The starting design is a 71-residue minibinder modelled against an OmpA-like domain-containing protein from Alphaproteobacteria.

Target: MGRHAWPIIIAMCVALAACLDNQQALQSSDPIYTMVFFATDSVTLNKRAQDQLTNTVKEPTPPIRAALQPNSKAKICVTGHTDKVGPETINKEVAQRRADAVAKYLVGLGVPEQRIVTASLGSSKPLVVTGPGVPEISNRRVEVVFGC

Starting binder: MKLKLRHVVEVKEDDGYPLYIFFFNDEDDPDDPDNYDPPIILFVKNMEEALEKVKKKQPDVTYDEIKKHLQ

Structure prediction before any mutation:
């Protein structure tokens, strides 16, 4: 696991934590995942979200391109999230529907459905910590990880 | 392009560089996803390197602004 996270490891002896797989760390500005955001209670991909997903799949970074190769066994994990507004049972459902919307869009871009795994974490894993009931667009998101 | 830094998230990794996520939005309607740019996501060894890289895309960001918005 960690042997692939060496930042400058391809260039240094400290390439301890995953020499050949640390090409992702050498491209430290090249993310292996992306995020799209939603309005409150929305599960609709707006144009900005669609453009972002399209660009990610059609002009992928090297690690994402590797994960998208036809003979790759890599899974594409699509995880939905909400902010802390409203009941958690509703948040879990909204988060799942957000993940499903993104997964459907990715299938339309040519990602094989059998390689996509959706999940919902509702409001349980915020990126931005807030108190209960606080709207936060940064948490109303779907994370897509290419190679989970 | 007058984007405002909204949040900075540092996610520490046990065996790698931390992940830095920079959220920017338009000041006019910060809760509208149509005004919410994709975050800048960086795997760099520390905040100083994160600042160096983020300034290439958002030149007005300062260390003091990052510290103010750090989660």
């Amino acid at each position: 696991m960690g042997r692939h996270a060496w930042p400058i490891i391809i260039a240094m002896c400290v390439a301890l934590a995953a020499c050949l797989d640390n090409q992702q760390a050498l491209q430290s500005s090249d993310p292996i995942y992306t995020m799209v955001f939603f309005a409150t209670d929305s599960v609709t991909l707006n144009k900005r979200a669609q453009d972002q997903l399209t660009n990610t799949v059609k002009e992928p970074t090297p690690p994402i391109r590797a994960a998208l190769q036809p003979n790759s066994k890599a899974k594409i994990c699509v995880t939905g999230h909400t902010d802390k507004v409203g009941p958690e049972t509703i948040n879990k459902e909204v988060a799942q529907r957000r993940a499903d919307a993104v997964a459907k869009y990715l299938v339309g871009l040519g990602v094989p459905e059998q390689r996509i795994v959706t999940a919902s974490l509702g409001s349980s894993k915020p990126l931005v910590v807030t108190g209960p009931g606080v709207p936060e667009i940064s948490n109303r998101r779907v994370e897509v990880v290419f190679g989970c | 392009m007058k984007l405002k830094l909204r949040h900075v998230v540092e996610v520490k990794e046990d065996d790698g560089y931390p992940l830095y996520i920079f959220f920017f939005n338009d000041e006019d309607d910060p809760d509208d996803p149509d005004n919410y740019d994709p975050p800048i996501i960086l795997f760099v060894k520390n905040m100083e390197e994160a600042l160096e890289k983020v300034k290439k895309k958002q030149p007005d960001v300062t260390y003091d602004e990052i510290k103010k918005h750090l989660q």

Three binder strands lie against the target's S28, Y33, F37, L127, V128 and E136, while a loop spanning binder residues 31 to 39 meets target F37 to A39, N46, R48, Q52, I137, S138 and R140. Every structure and binding effect here is a computer prediction, not a measurement. Each mutant is built on the baseline, the best design so far.

## Mutant 1

Binder strand residues L19 and F43 rest on target Y33 and S28, respectively, and loop residue P33 on target F38, A39 and I137. Suppose L19→D/P33→A/F43→K is introduced: what happens to binding?

Result: It likely improves, and this becomes the baseline. D19 adds a hydrogen bond to target Y33, A33 trades target I137 for a backbone hydrogen bond to N46, and K43 lies against target S29. The polar bonds may help, but no single mutation can take the credit.

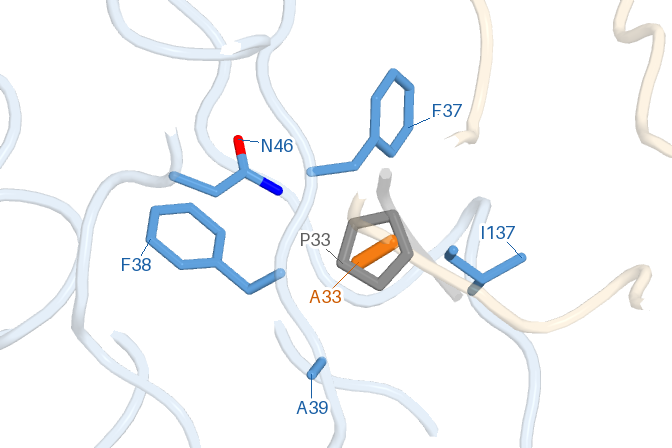
P33→A near target F38, A39, N46 and I137, with the old side chain gray, the new one orange and target residues blue. Here and below, any dashes link polar atoms that lie close in one sampled model; the discussion ignores those that don't recur across predictions.

## Mutant 2

In the binder loop, Y36 touches target F37 and I137 and hydrogen-bonds to S138, while D37 forms a salt bridge with target R48. Strand residue I41 covers target P31 and Y33. Does Y36→W/D37→P/I41→M tend to improve or spoil binding?

Result: It is predicted to spoil it. W36 keeps only target I137, P37 loses the salt bridge, and M41 moves from target P31 toward M35. Binder D19 also leaves target Y33. These losses may outweigh new contacts from binder Y17 and P18.

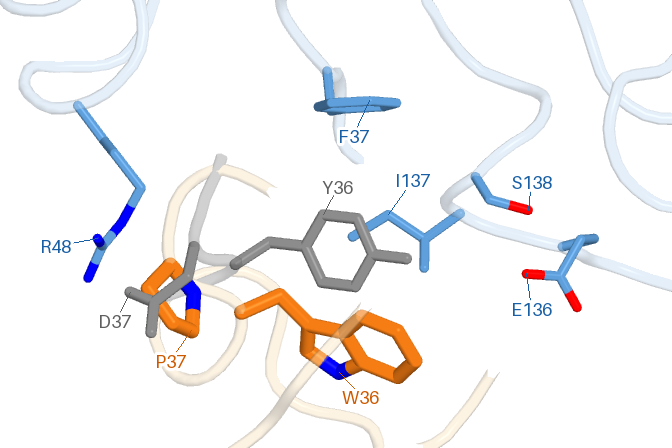
Y36→W/D37→P among target F37, R48, I137 and S138.

## Mutant 3

Binder H7, on the first strand, touches target V128 and hydrogen-bonds to E136. D37 pairs with target R48, and helix residue E52 has no lasting contact. Which binds more strongly, H7→K/D37→P/E52→K or the baseline?

Result: Neither; they look equivalent in the prediction, and the baseline stays. K7 retains only target V128, and P37 grazes R48. New contacts from binder R6 to target S138 and binder P38 to target R48 may compensate.

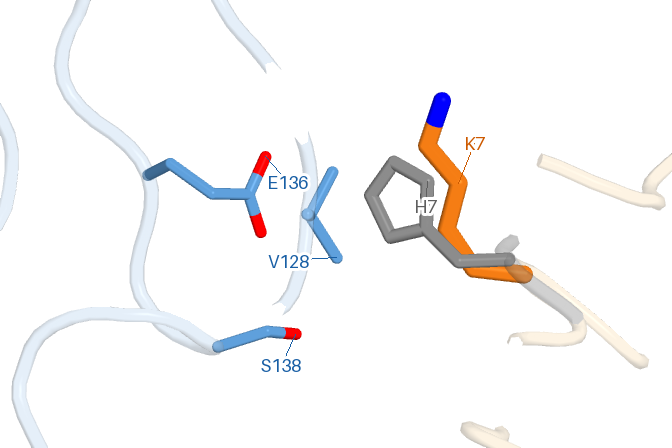
H7→K beside target V128, E136 and S138.

## Mutant 4

Q71, the binder's last residue, leans on target V128. Does Q71→I compromise binding?

Result: Yes, severely, according to the prediction. I71 still touches target V128, so the contacts do not explain the drop. Glutamine's polar amide may suit this chain end better than a branched hydrocarbon.

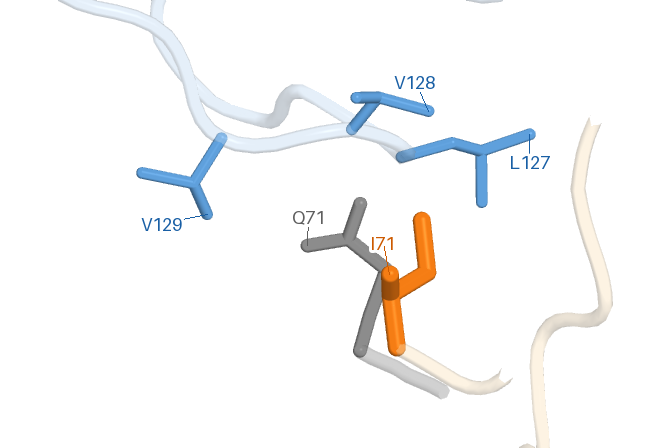
Q71→I near target L127, V128 and V129.

## Mutant 5

Binder R6 forms a salt bridge with target E136. F23, on the second strand, sits against target F37, L127 and S138, and A33 meets target F38, A39 and N46. Does R6→I/F23→S/A33→F weaken or strengthen the grip?

Result: It greatly weakens the predicted grip. I6 loses contact and S23 only brushes target S138. F33 spreads onto target F37 and I137, but both it and binder D34 lose their hydrogen bonds to target N46. Giving up a charge pair, an aromatic contact and these bonds probably costs more than the added packing returns.

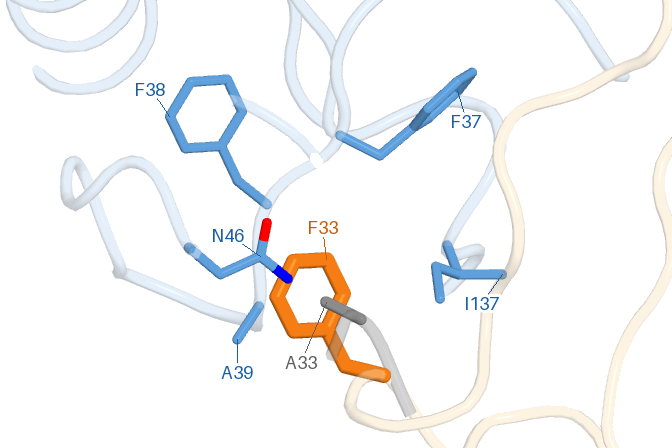
A33→F against target F37, F38, A39, N46 and I137.

## Mutant 6

The ring of binder F23 nestles among target F37, L127 and S138. Does F23→Y damage the interface?

Result: Yes, binding likely suffers badly. The model cannot place this mutant with confidence, so its contacts are unknown. Perhaps this largely nonpolar site offers neither room nor a partner for the added hydroxyl.

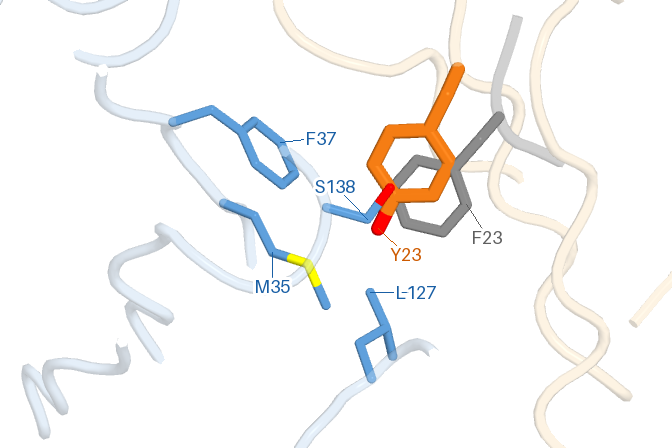
F23→Y with target M35, F37, L127 and S138.

## Mutant 7

Binder I41, on the third strand, lies over target P31 and Y33. Suppose I41→W is introduced: how does binding respond?

Result: It probably weakens. W41 touches target Y33 and M35 but leaves P31, while binder D19 loses target Y33 and binder V9 loses target L127. M41 came with the same loss at D19, suggesting that longer side chains here disturb the neighboring strand's fit.

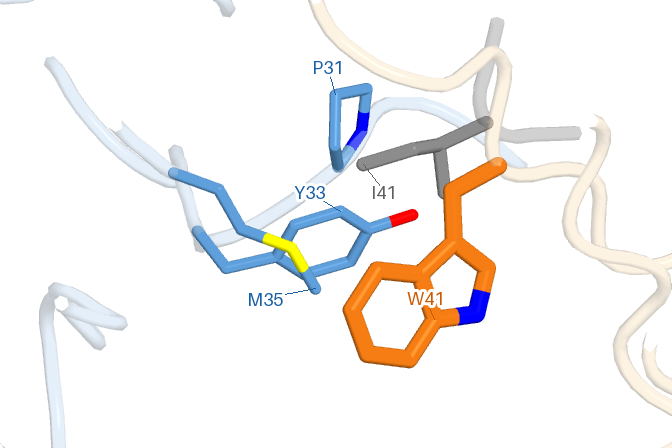
I41→W near target P31, Y33 and M35.

## Mutant 8

Binder strand residue I21 touches target L127. In the loop, Y36 meets target F37, I137 and S138, and P38 rests on target Q52. Does I21→V/Y36→H/P38→S tend to help or hurt binding?

Result: It is expected to hurt. The shorter V21 no longer reaches target L127. H36 exchanges the bond to target S138 for a backbone hydrogen bond to R48, and S38 hydrogen-bonds to target Q52. Lost nonpolar packing and a looser loop are plausible causes, though they cannot be separated.

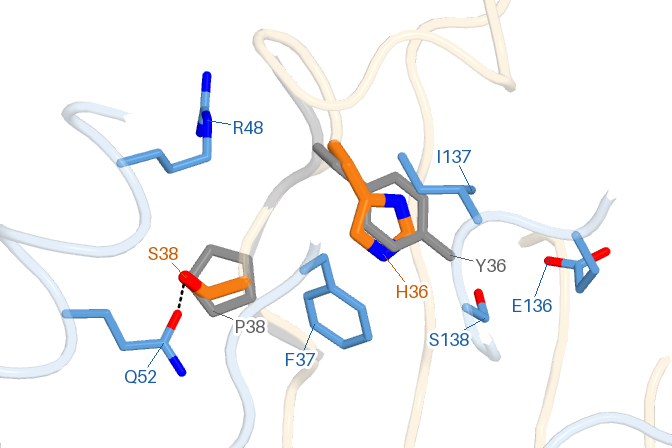
Y36→H/P38→S among target F37, R48, Q52, I137 and S138.

## Mutant 9

Binder loop residue D32 only skims target I137. How does D32→N rank against the baseline?

Result: The mutant appears stronger in the prediction and becomes the baseline. N32 is just as peripheral, but binder Y36 moves from target I137 and S138 to lie against R48 and hydrogen-bond to Q52. Binder D37 loses its salt bridge. Removing a charge from this acidic loop may let it settle more favorably.

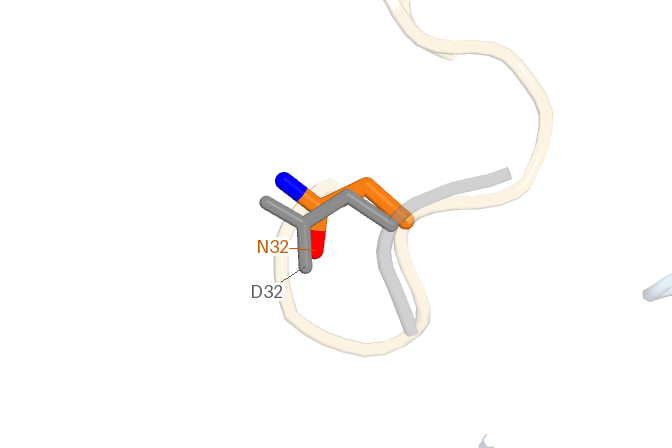
D32→N, with no target residue close enough to be drawn.

## Mutant 10

Binder D19 hydrogen-bonds to target Y33, N32 skims target I137, and K43 brushes target S28 and S29. Does D19→L/N32→D/K43→H compromise binding?

Result: Yes, the predicted loss is large. L19 touches target Y33 but cannot hydrogen-bond through its side chain, and H43 remains marginal. Binder Y36 returns to target I137 and S138, and D37 regains its salt bridge. Undoing the favorable D32→N probably contributes, as may the missing bond to target Y33.

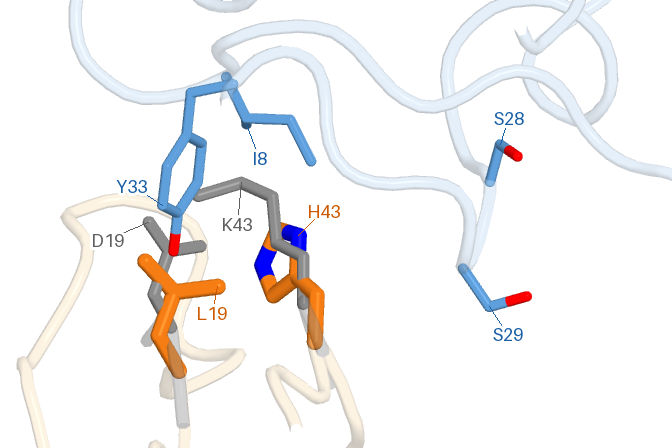
K43→H and D19→L near target S28, S29 and Y33.

## Mutant 11

Binder R6 pairs with target E136, loop residue Y17 touches target Q27, and I21 contacts target M35 and L127. Does R6→L/Y17→W/I21→M strengthen or weaken the grip?

Result: The modelled grip weakens sharply, and the binder shifts on the target. L6 and W17 make no lasting contact, M21 keeps only target L127, and binder V9 and D19 lose their partners. Both mutants lacking R6 fare badly, which suggests its salt bridge matters, although each carries other mutations.

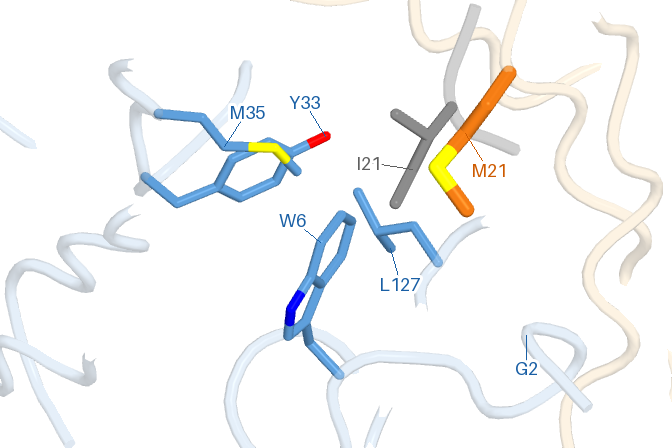
I21→M near target Y33, M35 and L127.

## Mutant 12

Binder A33 touches target F38 and A39, and its backbone hydrogen-bonds to N46. Does A33→V damage the interface?

Result: No, it likely benefits binding, and this becomes the baseline. V33 keeps those contacts and adds target I137. Valine seems large enough to fill this nonpolar patch while preserving the bond to target N46, which is absent with proline and in the phenylalanine mutant.

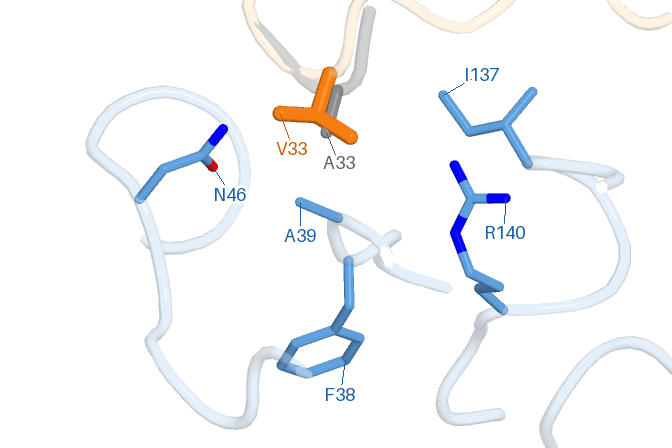
A33→V among target F38, A39, N46 and I137.

## Mutant 13

Binder P38 rests on target Q52. Suppose P38→D is introduced: what becomes of binding?

Result: It probably weakens. D38 keeps that contact and gains a salt bridge with target R48, but binder D34 loses its backbone bond to R48 and binder Y36 packs less well on target Q52. Proline may be valuable for shaping the loop, consistent with the weaker prediction for the mutant carrying S38.

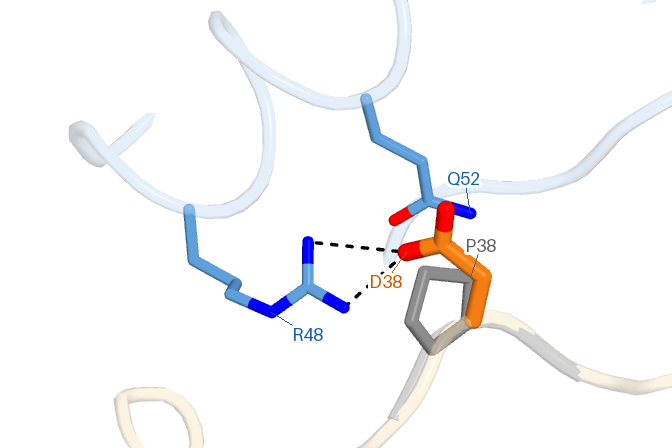
P38→D beside target R48 and Q52.

## Mutant 14

Binder loop residue D37 has no persistent target contact in this baseline. Does D37→G tend to improve or spoil binding?

Result: It is predicted to spoil it badly. G37 grazes target F37 and R48. Despite some new packing elsewhere, binder D31 loses its salt bridge with target R140 and binder Y36 stops packing on target R48. Glycine may make the loop too flexible, whereas rigid proline was tolerated in mutant 3.

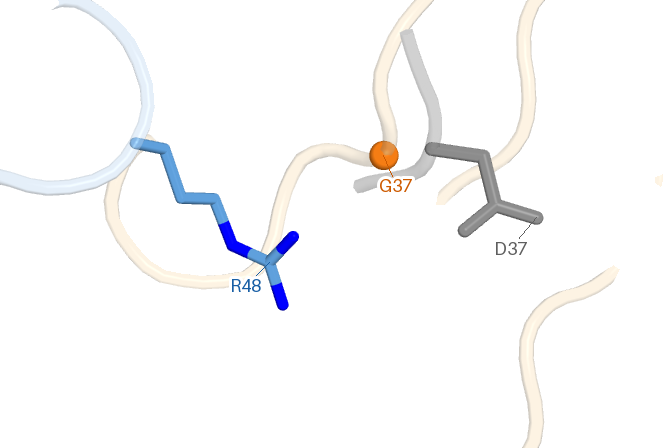
D37→G near target R48.

## Mutant 15

Binder F23 now sits against target M35, F37 and S138. Which binds more strongly, F23→L or the baseline?

Result: The baseline is predicted to be stronger. L23 makes only glancing contacts, and binder I21 loses target L127. Together with the serine and tyrosine mutants, this suggests that the site needs a flat, nonpolar ring.

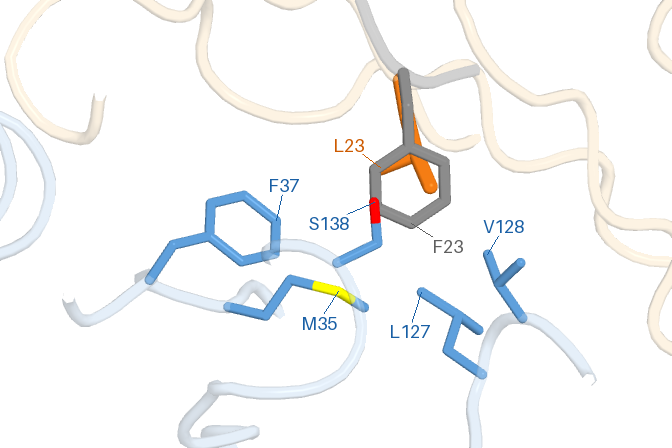
F23→L among target M35, F37, L127, V128 and S138.

## Mutant 16

Binder K43, on the third strand, hardly reaches target S29. Does K43→S compromise binding?

Result: No, the prediction roughly matches the baseline, which is kept. S43 is equally distant, so lysine's length and charge seem to matter little at this edge.

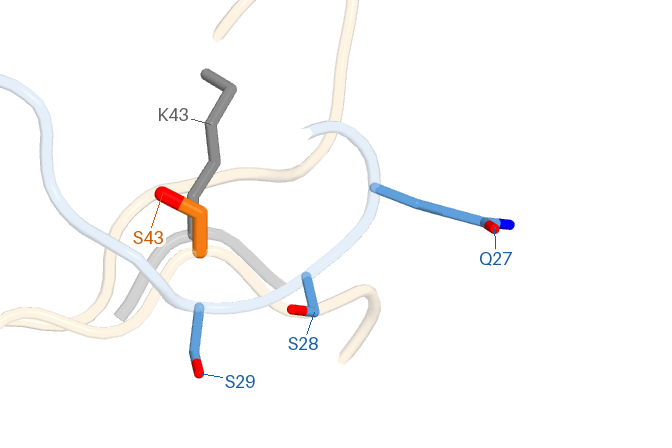
K43→S near target Q27, S28 and S29.

## Mutant 17

Binder H7 lies against target V128 and E136 and hydrogen-bonds to the latter. Does H7→R weaken or strengthen the grip?

Result: It weakens the predicted grip considerably. R7 keeps target V128 and forms a salt bridge with E136, yet binder Y36 swings from target R48 and Q52 back to I137. Lysine was tolerated here in an earlier combination, so arginine's bulky tip is a likelier cause than its charge, though the link to the loop is uncertain.

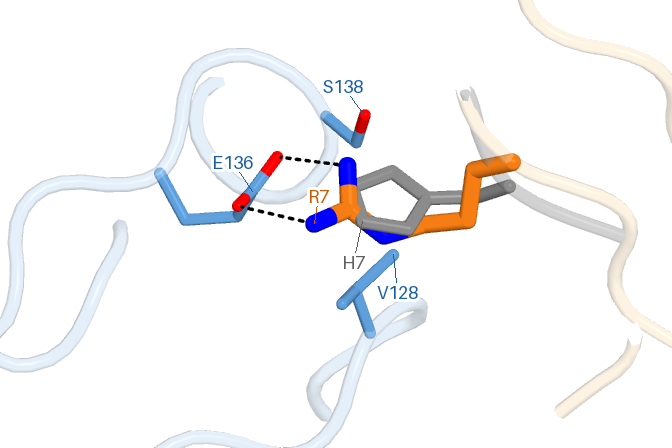
H7→R beside target V128, E136 and S138.

## What the target wants

The best design is mutant 12, carrying L19→D/D32→N/P33→V/F43→K relative to the start. It is predicted to bind far better, with a confidently modelled interface.

Final binder: MKLKLRHVVEVKEDDGYPDYIFFFNDEDDPDNVDNYDPPIILKVKNMEEALEKVKKKQPDVTYDEIKKHLQ

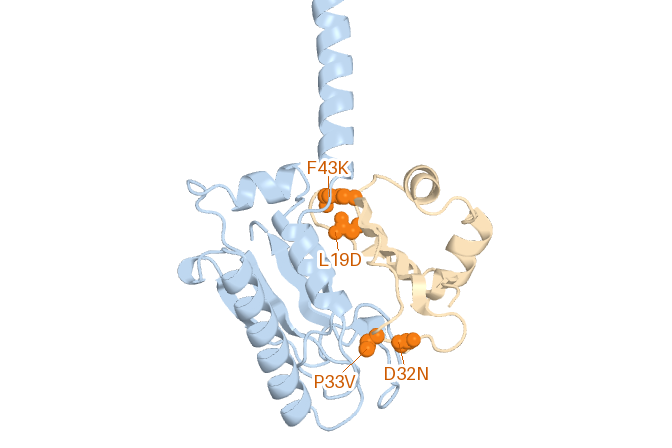
The final complex, with the target pale blue, the binder pale orange and side chains that differ from the start as orange spheres.

On the binder's strands, the predictions favor phenylalanine at 23 against target M35, F37 and S138, and isoleucine at 41 over target P31 and Y33. They also favor keeping binder I21 on target L127, D19 bonded to target Y33, and R6 and H7 facing target E136, though much of that evidence comes from combined mutations. Binder position 43 looks permissive, whereas 71 prefers glutamine to isoleucine.

In the binder's loop, they favor neutral asparagine at 32, a compact nonpolar valine at 33 against target F38, A39 and I137, tyrosine at 36 against target R48 and Q52, and proline at 38. Binder D31 and D34 supply polar links to target R140 and N46.

The predictions argue against replacing binder F23, enlarging I41, or putting glycine at 37 or arginine at 7. A new salt bridge is no guarantee of a gain: those from binder D38 and R7 both come with disturbed loop contacts and weaker predicted binding.